Recognition of a bacterial plasmid stabilization protein by a nanobody

A surface that mixes hydrocarbon with positive charge sets a binder two tasks: to cover the nonpolar patches, and to accommodate the lysines and arginine around them without stranding their charges away from water. The site considered here, on a plasmid stabilization protein from Sphingobacteriaceae, was such a surface, built mostly from helices and an adjoining strand. All structures and outcomes were computed, with each verdict resting on a predicted model of the complex and none on an assay.

Target sequence: MDYGLYFLDEVKSDIREAKDLYKTQKPGLEKRFAQEIKKSILKLQNHPKSYEIRYKNIRSVFTEVFPYAIHFFIDDKLKQVVIIAILHQSRNQNINQDR

Starting nanobody sequence: QVQLQESGGGLVMTGGSLRLSCAVSGRAFILYVIAWFRQAPGKEREFVSGMNLFDDSTYSADSVKDRFTISRDKTKNTVYLQMNSLKPEDTAVYYCAASDNFLRDDLSDEDDYDYWGQGTQVTVSS

Modelled complex:
Amino acid sequence: MDYGLYFLDEVKSDIREAKDLYKTQKPGLEKRFAQEIKKSILKLQNHPKSYEIRYKNIRSVFTEVFPYAIHFFIDDKLKQVVIIAILHQSRNQNINQDR
Amino acid sequence: QVQLQESGGGLVMTGGSLRLSCAVSGRAFILYVIAWFRQAPGKEREFVSGMNLFDDSTYSADSVKDRFTISRDKTKNTVYLQMNSLKPEDTAVYYCAASDNFLRDDLSDEDDYDYWGQGTQVTVSS
Repeated sequence: MDYGLYFLDEVKSDIREAKDLYKTQKPGLEKRFAQEIKKSILKLQNHPKSYEIRYKNIRSVFTEVFPYAIHFFIDDKLKQVVIIAILHQSRNQNINQDR
Repeated sequence: QVQLQESGGGLVMTGGSLRLSCAVSGRAFILYVIAWFRQAPGKEREFVSGMNLFDDSTYSADSVKDRFTISRDKTKNTVYLQMNSLKPEDTAVYYCAASDNFLRDDLSDEDDYDYWGQGTQVTVSS
């Protein structure tokens, strides 16, 4: 049974920043990035507890092609994956300062 | 993989209203762009209205933007097209379509929609 999905509002800004970055580098890269993010989210919805806790109750999954990580926690009562950040790998160390 | 099923079409008098529904099956509903297209007999299929489910932005063709409103039910994985002030030229088969590219800027480009419903007939009589 798969978990539900919830995004914090800050994730919308994370996604927009990444979109603008890749579109500026090369038109079409933002589409590939979107596809990778969706693929990673579908995987983590199936088995969210298989991903290691990195800090407190926060787990992370790294996209395969792009240098991004999806940070989330699991709400077991509501059976939801709560996405708190989608950040470039260089910003992963700052998630407790940002969120 | 997503599947789309339209409903709500039918016969309506000029000036009337209909609400079309697009039921979206599949995971991660919020990570899609959903749009309505229509095709009248003898015409090419045309964009009507679209919605990016991640950021809730919408865009409608100029010919319908004052009369049609796209919306969604966050709890039912369903997108709606509210059609008001209907005219005979709105007669068409209406299709729901979905795109995996939830970061796209142009919601009207038919070629970037990967999944399509079977369509529902809307007929507006005089």

Residues are numbered sequentially along each chain, without an antibody numbering scheme. Every mutation was made in the nanobody. Each design was built on, and compared with, the best so far, called the working design, and its mutations were discarded unless stated otherwise.

(1) L31W+N101R altered two loops. In CDR1, L31 lay against target F7, K38 and I41, with a backbone hydrogen bond to K38; in CDR3, N101 touched target K31. Should the binder carry both mutations, the prediction ran, its affinity would fall steeply. No reliable complex emerged. Tryptophan may have crowded the leucine's niche, or arginine may have been repelled by the lysine; the pair left the cause open.

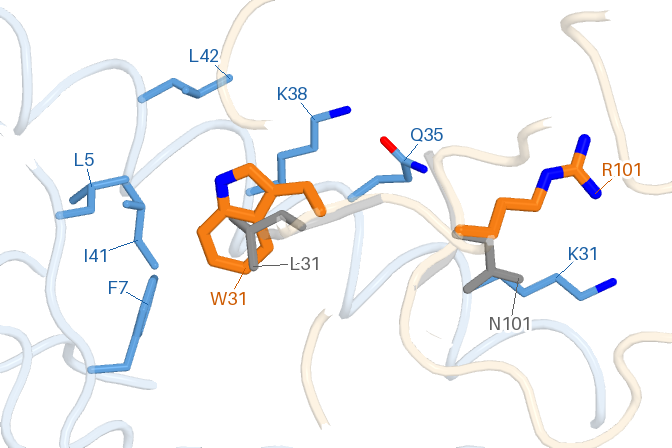
L31W+N101R near target F7, K31, K38 and I41, with old side chains in gray, new ones in orange and target residues in blue. Only one of the repeated predictions is pictured each time, with dashes for its possible hydrogen bonds; only those that persist from model to model count as bonds in the text.

(2) A28S added a hydroxyl to a CDR1 alanine that only grazed target L5, L42 and Q45. For this variant, predicted binding deteriorated. Serine brushed the same residues and also I41. Such faint contacts explained little, though a polar group may have been unwelcome in largely aliphatic surroundings.

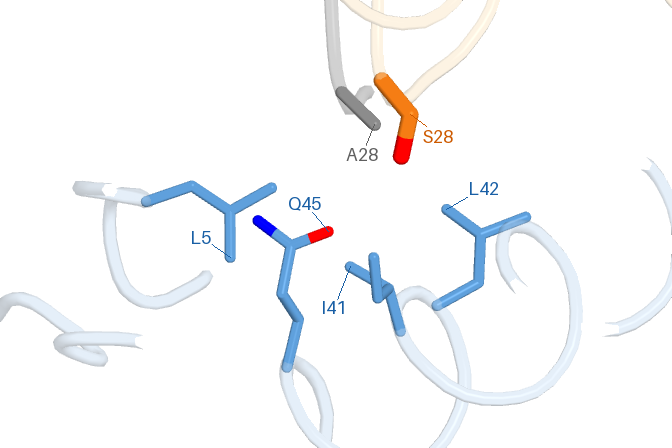
A28S beside target L5, I41, L42 and Q45.

(3) N101Y put an aromatic ring in place of the CDR3 asparagine that touched target K31. The variant was predicted to bind more strongly and became the working design. Tyrosine lay against both K31 and A34 of the target, plausibly covering more of their hydrocarbon. Elsewhere, binder F54 gained a backbone hydrogen bond to target K12, D55 a salt bridge to target R16, and F102 a contact with target K38. In exchange, F102 left target I37, L103 left target F33, and D112 lost its salt bridge to target K31.

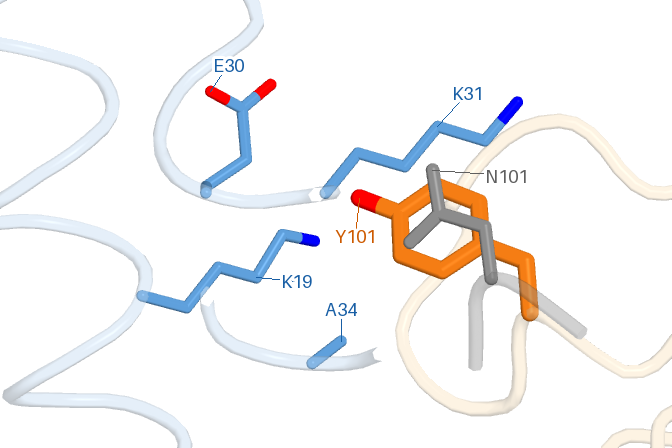
N101Y with target K19, E30, K31 and A34.

(4) R27N+L31E changed two CDR1 residues. R27 formed a salt bridge with target D2 and a hydrogen bond with N46, while L31 rested on target F7, K38 and I41. The prediction came to this: the variant bound far worse. The model found no dependable arrangement. Removing an ion pair and placing a carboxylate against nonpolar side chains could each have been costly.

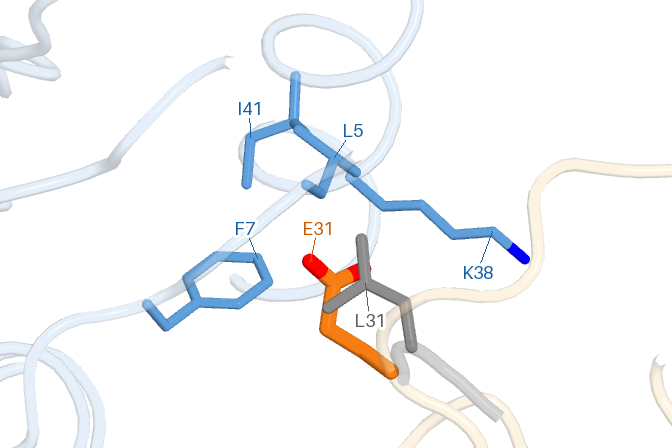
L31E among target L5, F7, K38 and I41.

(5) A28S+F54S introduced serine at the lightly engaged A28 and at F54 in CDR2, which lay against target F7, K12 and I15. Predicted binding went down sharply, and no convincing complex formed. A28S alone had cost less in the starting design, which suggested, without proving, that loss of the phenyl ring added to the damage.

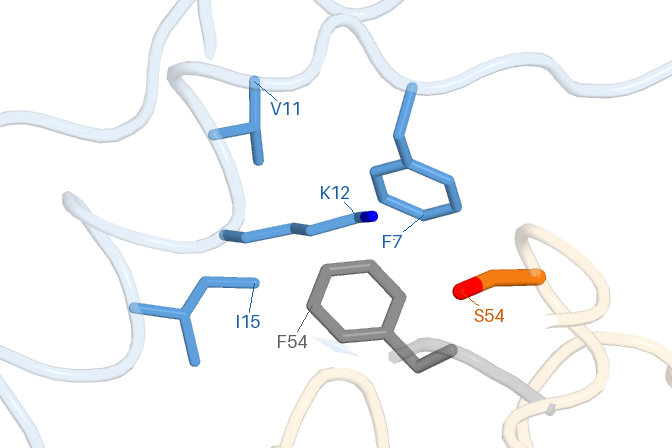
F54S facing target F7, V11, K12 and I15.

(6) I30T replaced a CDR1 isoleucine that leaned on target F7. The modelled binding was far looser than that of the working design. Threonine scarcely reached F7, and binder F54 lost its backbone hydrogen bond to target K12. Threonine kept the branched shape but was shorter and more polar, so nonpolar reach toward the ring was the likely requirement.

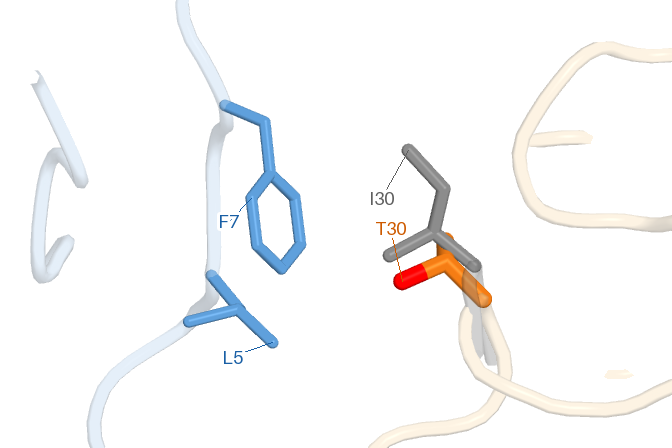
I30T next to target L5 and F7.

(7) D105N neutralized a CDR3 aspartate that formed salt bridges with target R16 and K19. With this mutation aboard, affinity was expected to drop greatly. Asparagine managed only a hydrogen bond to K19, and the contacts that binder F54, D55 and F102 had gained in design 3 disappeared. Because the amide was nearly the same size as the carboxylate, the loss pointed to charge.

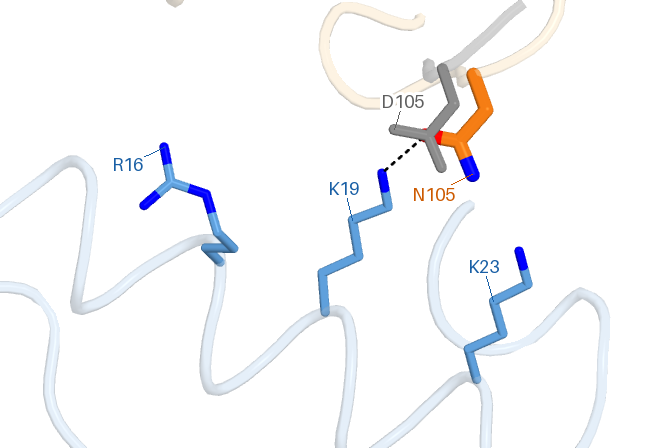
D105N near target R16, K19 and K23.

(8) R27N+F102I replaced the arginine paired with target D2 and a CDR3 phenylalanine that contacted target I15, A34 and K38. For the double mutant, computed binding deteriorated severely. The nanobody settled in a different orientation, with N27 hydrogen bonded to target Q35 and I102 against target F7 and I15. The old residues may have helped fix the original orientation, but their contributions could not be separated.

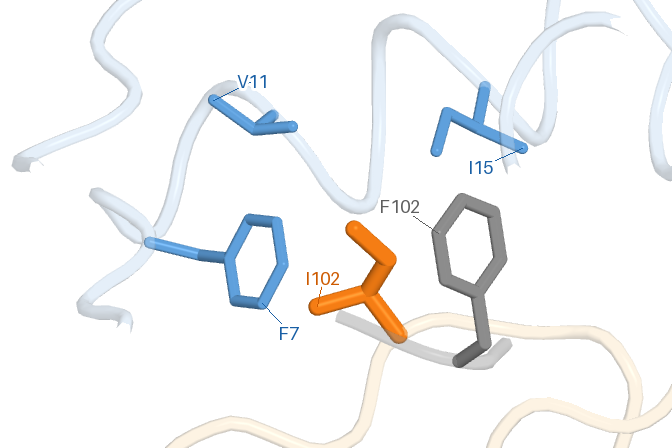
F102I with target F7, V11 and I15, the earlier binder superimposed on the variant's pose.

(9) L31P placed proline where leucine contacted target F7, K38 and I41 and made its backbone hydrogen bond. The variant was predicted to bind much less strongly, and no trustworthy structure resulted. Proline, which lacked leucine's reach and restricted the main chain, may have disturbed both the nonpolar fit and the loop geometry behind that bond.

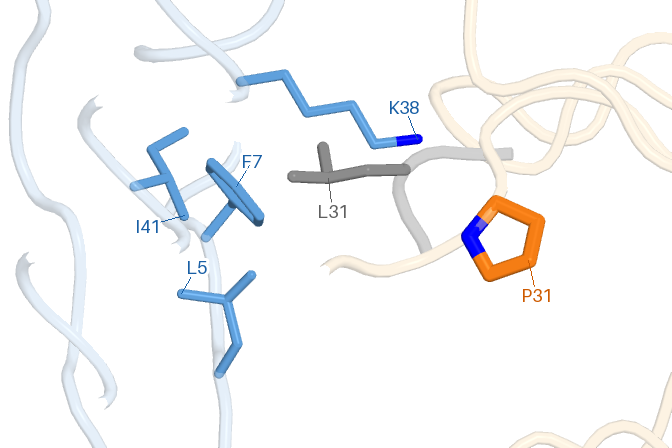
L31P superimposed on the earlier design's pose, with target L5, F7, K38 and I41.

(10) R27D+D105E reversed the charge facing target D2 and lengthened the acid paired with target R16 and K19. The computed verdict was much worse binding, without a well-defined complex. Setting one aspartate opposite another was a plausible cause, but the extra methylene at position 105 could also have misplaced its carboxylate.

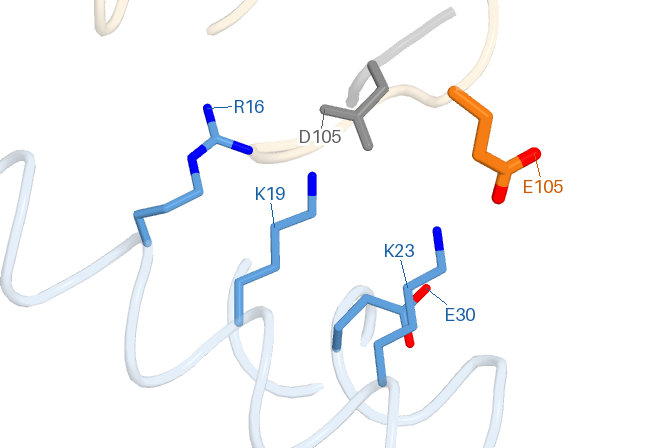
D105E superimposed on the earlier design's pose, with target R16, K19, K23 and E30.

(11) F54L substituted an aliphatic side chain for the CDR2 ring that touched target F7, K12 and I15. Predicted binding went down. Leucine preserved the contact and backbone hydrogen bond with K12 but no longer engaged F7 or I15. Hydrophobicity alone seemed insufficient; the breadth of the phenyl ring was probably needed to span all three.

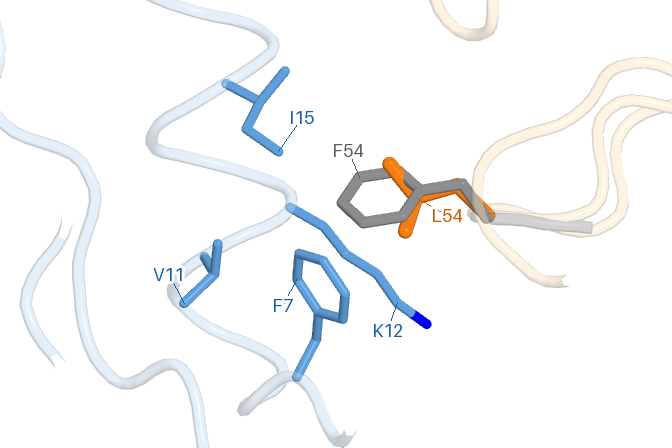
F54L with target F7, V11, K12 and I15.

(12) F54H offered a smaller, polar ring to the same target residues, F7, K12 and I15. The variant was modelled as far looser than the working design and had no settled binding mode. Taken with the milder cost of leucine, this suggested that nonpolar character mattered more here than aromaticity as such.

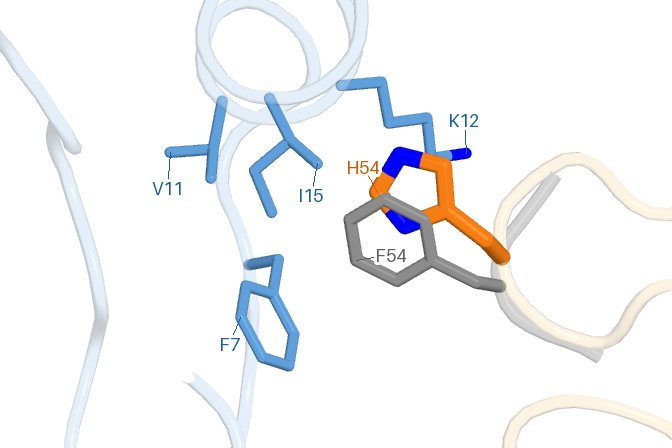
F54H superimposed on the earlier design's pose, with target F7, V11, K12 and I15.

(13) I30E+Y101D put acids in place of the isoleucine on target F7 and the tyrosine on target K31 and A34. Should the binder carry them, its predicted affinity would fall a long way. E30 in the binder hardly met F7, and D101 touched target K31 without forming a salt bridge. Binder F54 also lost its hydrogen bond to target K12, and F102 its contact with target K38. Nearby lysines apparently did not compensate for the nonpolar surface given up, though neither mutation was isolated.

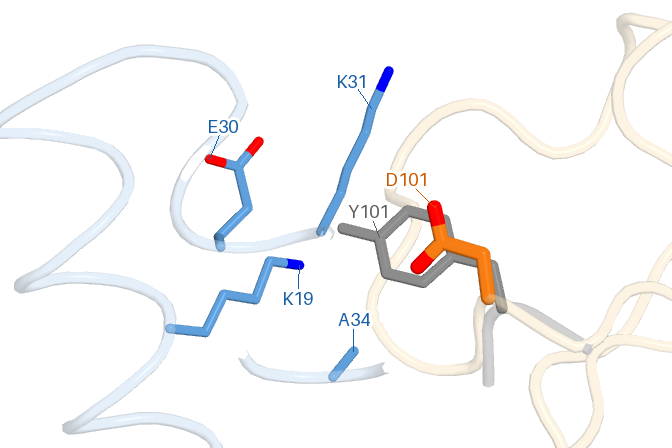
Y101D beside target K19, E30, K31 and A34.

(14) D105Y exchanged the aspartate bridging target R16 and K19 for a large, neutral ring. For this variant, binding was expected to deteriorate greatly, and no credible complex was obtained. As with asparagine, the missing negative charge was the simplest explanation, perhaps compounded by bulk.

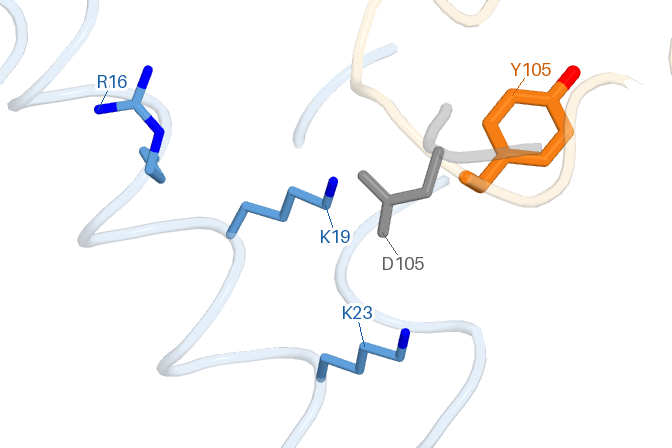
D105Y near target R16, K19 and K23.

(15) Y32Q replaced a CDR1 tyrosine that lay against target K38. The variant was predicted to bind far less strongly, and the model could not place it with confidence. The ring may have shielded the lysine's aliphatic stem or supported the neighboring loops in a way that a flexible amide could not.

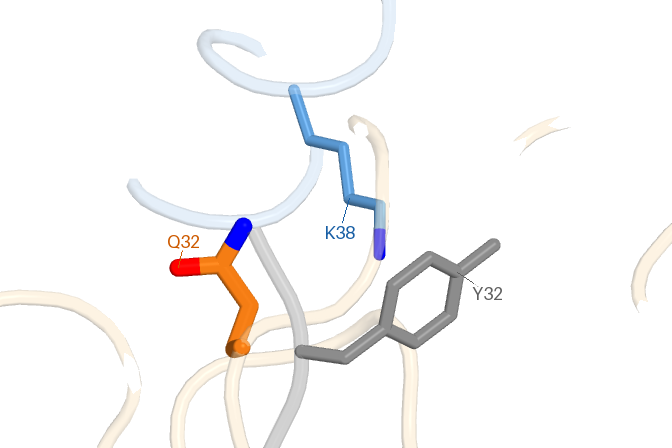
Y32Q superimposed on the earlier design's pose, with target K38.

(16) D100Y removed the CDR3 carboxylate that formed a salt bridge with target K38. The prediction amounted to far worse binding, with no reliable structure of the pair. That lysine was closely attended by binder L31, Y32 and F102, so it may have depended on a countercharge, and there may have been little room for another ring.

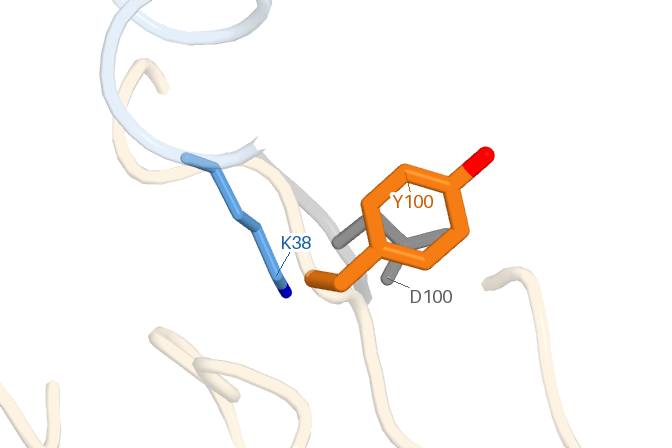
D100Y superimposed on the earlier design's pose, with target K38.

(17) L31Y+F102Y introduced tyrosine at the leucine on target F7, K38 and I41 and at the phenylalanine on target I15, A34 and K38. Computed binding went down steeply, and no convincing arrangement remained. Added bulk at position 31, or a hydroxyl pressed against nonpolar surface at either position, could have been responsible.

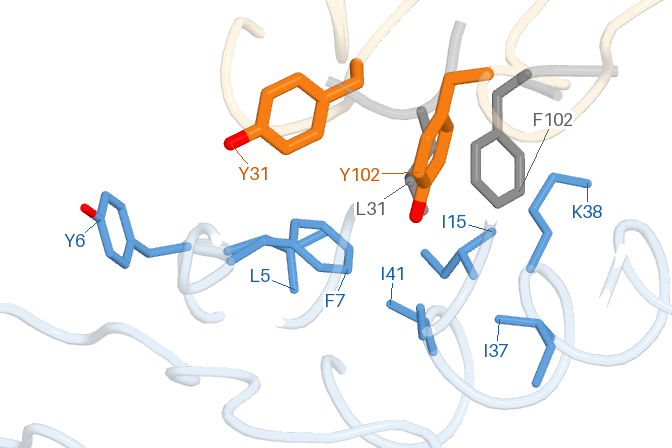
L31Y+F102Y amid target F7, I15, I37, K38 and I41.

(18) D55E+D112E lengthened two acids by one methylene each. D55 in CDR2 formed a salt bridge with target R16, whereas D112 in CDR3 only skimmed target K31. The variant was modelled as tighter than the working design and replaced it. E112 reached K31 and restored the salt bridge lost in design 3, while E55 retained only glancing contact with target K12 and R16. Binder R104 also came near the like charge of target K31. The restored ion pair was a plausible source of the gain, but neither mutation was tested alone.

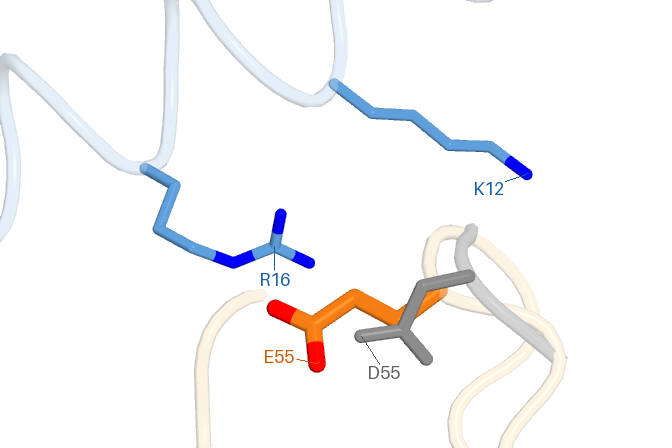
D55E with target K12 and R16.

(19) Y32G removed the side chain of the tyrosine lying against target K38. With glycine there, affinity was expected to fall. G32 made no lasting contact, and CDR1 rearranged: binder I30 moved from target F7 to L42, while R27 gave up target L42 and N46 and approached the like charge of K38. The tyrosine therefore seemed to help organize the loop. The contacts did not explain why glycine cost less than glutamine had, and the two were tested in different working designs.

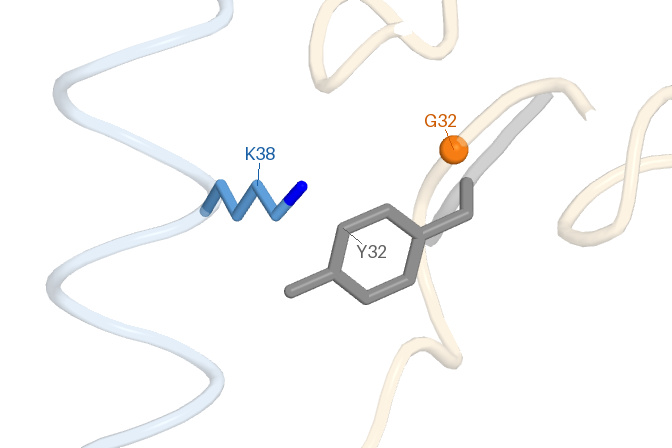
Y32G beside target K38.

The best design overall was design 18, which carried N101Y+D55E+D112E. It was predicted to bind far better than the starting nanobody, and its interface was modelled with confidence.

Final nanobody sequence: QVQLQESGGGLVMTGGSLRLSCAVSGRAFILYVIAWFRQAPGKEREFVSGMNLFEDSTYSADSVKDRFTISRDKTKNTVYLQMNSLKPEDTAVYYCAASDYFLRDDLSDEDEYDYWGQGTQVTVSS

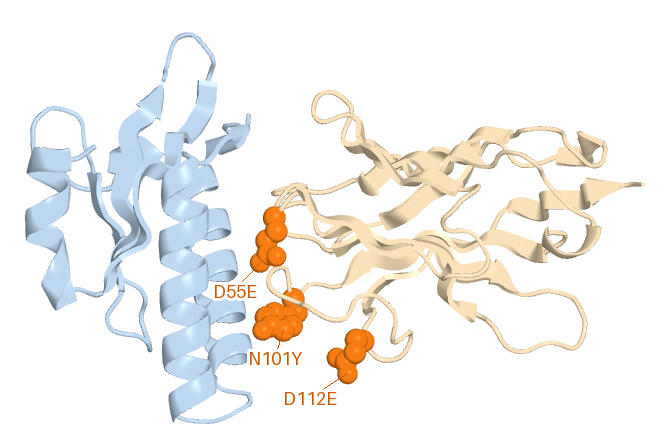
The whole final complex, with the target in pale blue, the binder in pale orange and the side chains that differ from the start as orange spheres.

The predictions favored a nonpolar center with charges placed precisely around it. Binder I30, L31 and F54 converged on target F7, calling for aliphatic side chains at the first two positions and a phenyl ring at the third. F102 and L103 covered target I15 and A34, although F102 was changed only in pairs and L103 never. Tyrosine suited position 32, against target K38, and position 101, against target K31 and A34.

Among the charges, the models favored aspartate at binder positions 100 and 105, opposite target K38 and K19. More tentatively, since these were varied only alongside other mutations, they favored glutamate at 112 to reach target K31 and arginine at 27 to meet target D2. They disfavored polar or smaller replacements in the nonpolar center, proline at 31, serine at 28, and loss of the charge at 100 or 105. Acids were best kept where they could form a salt bridge without displacing a nonpolar contact.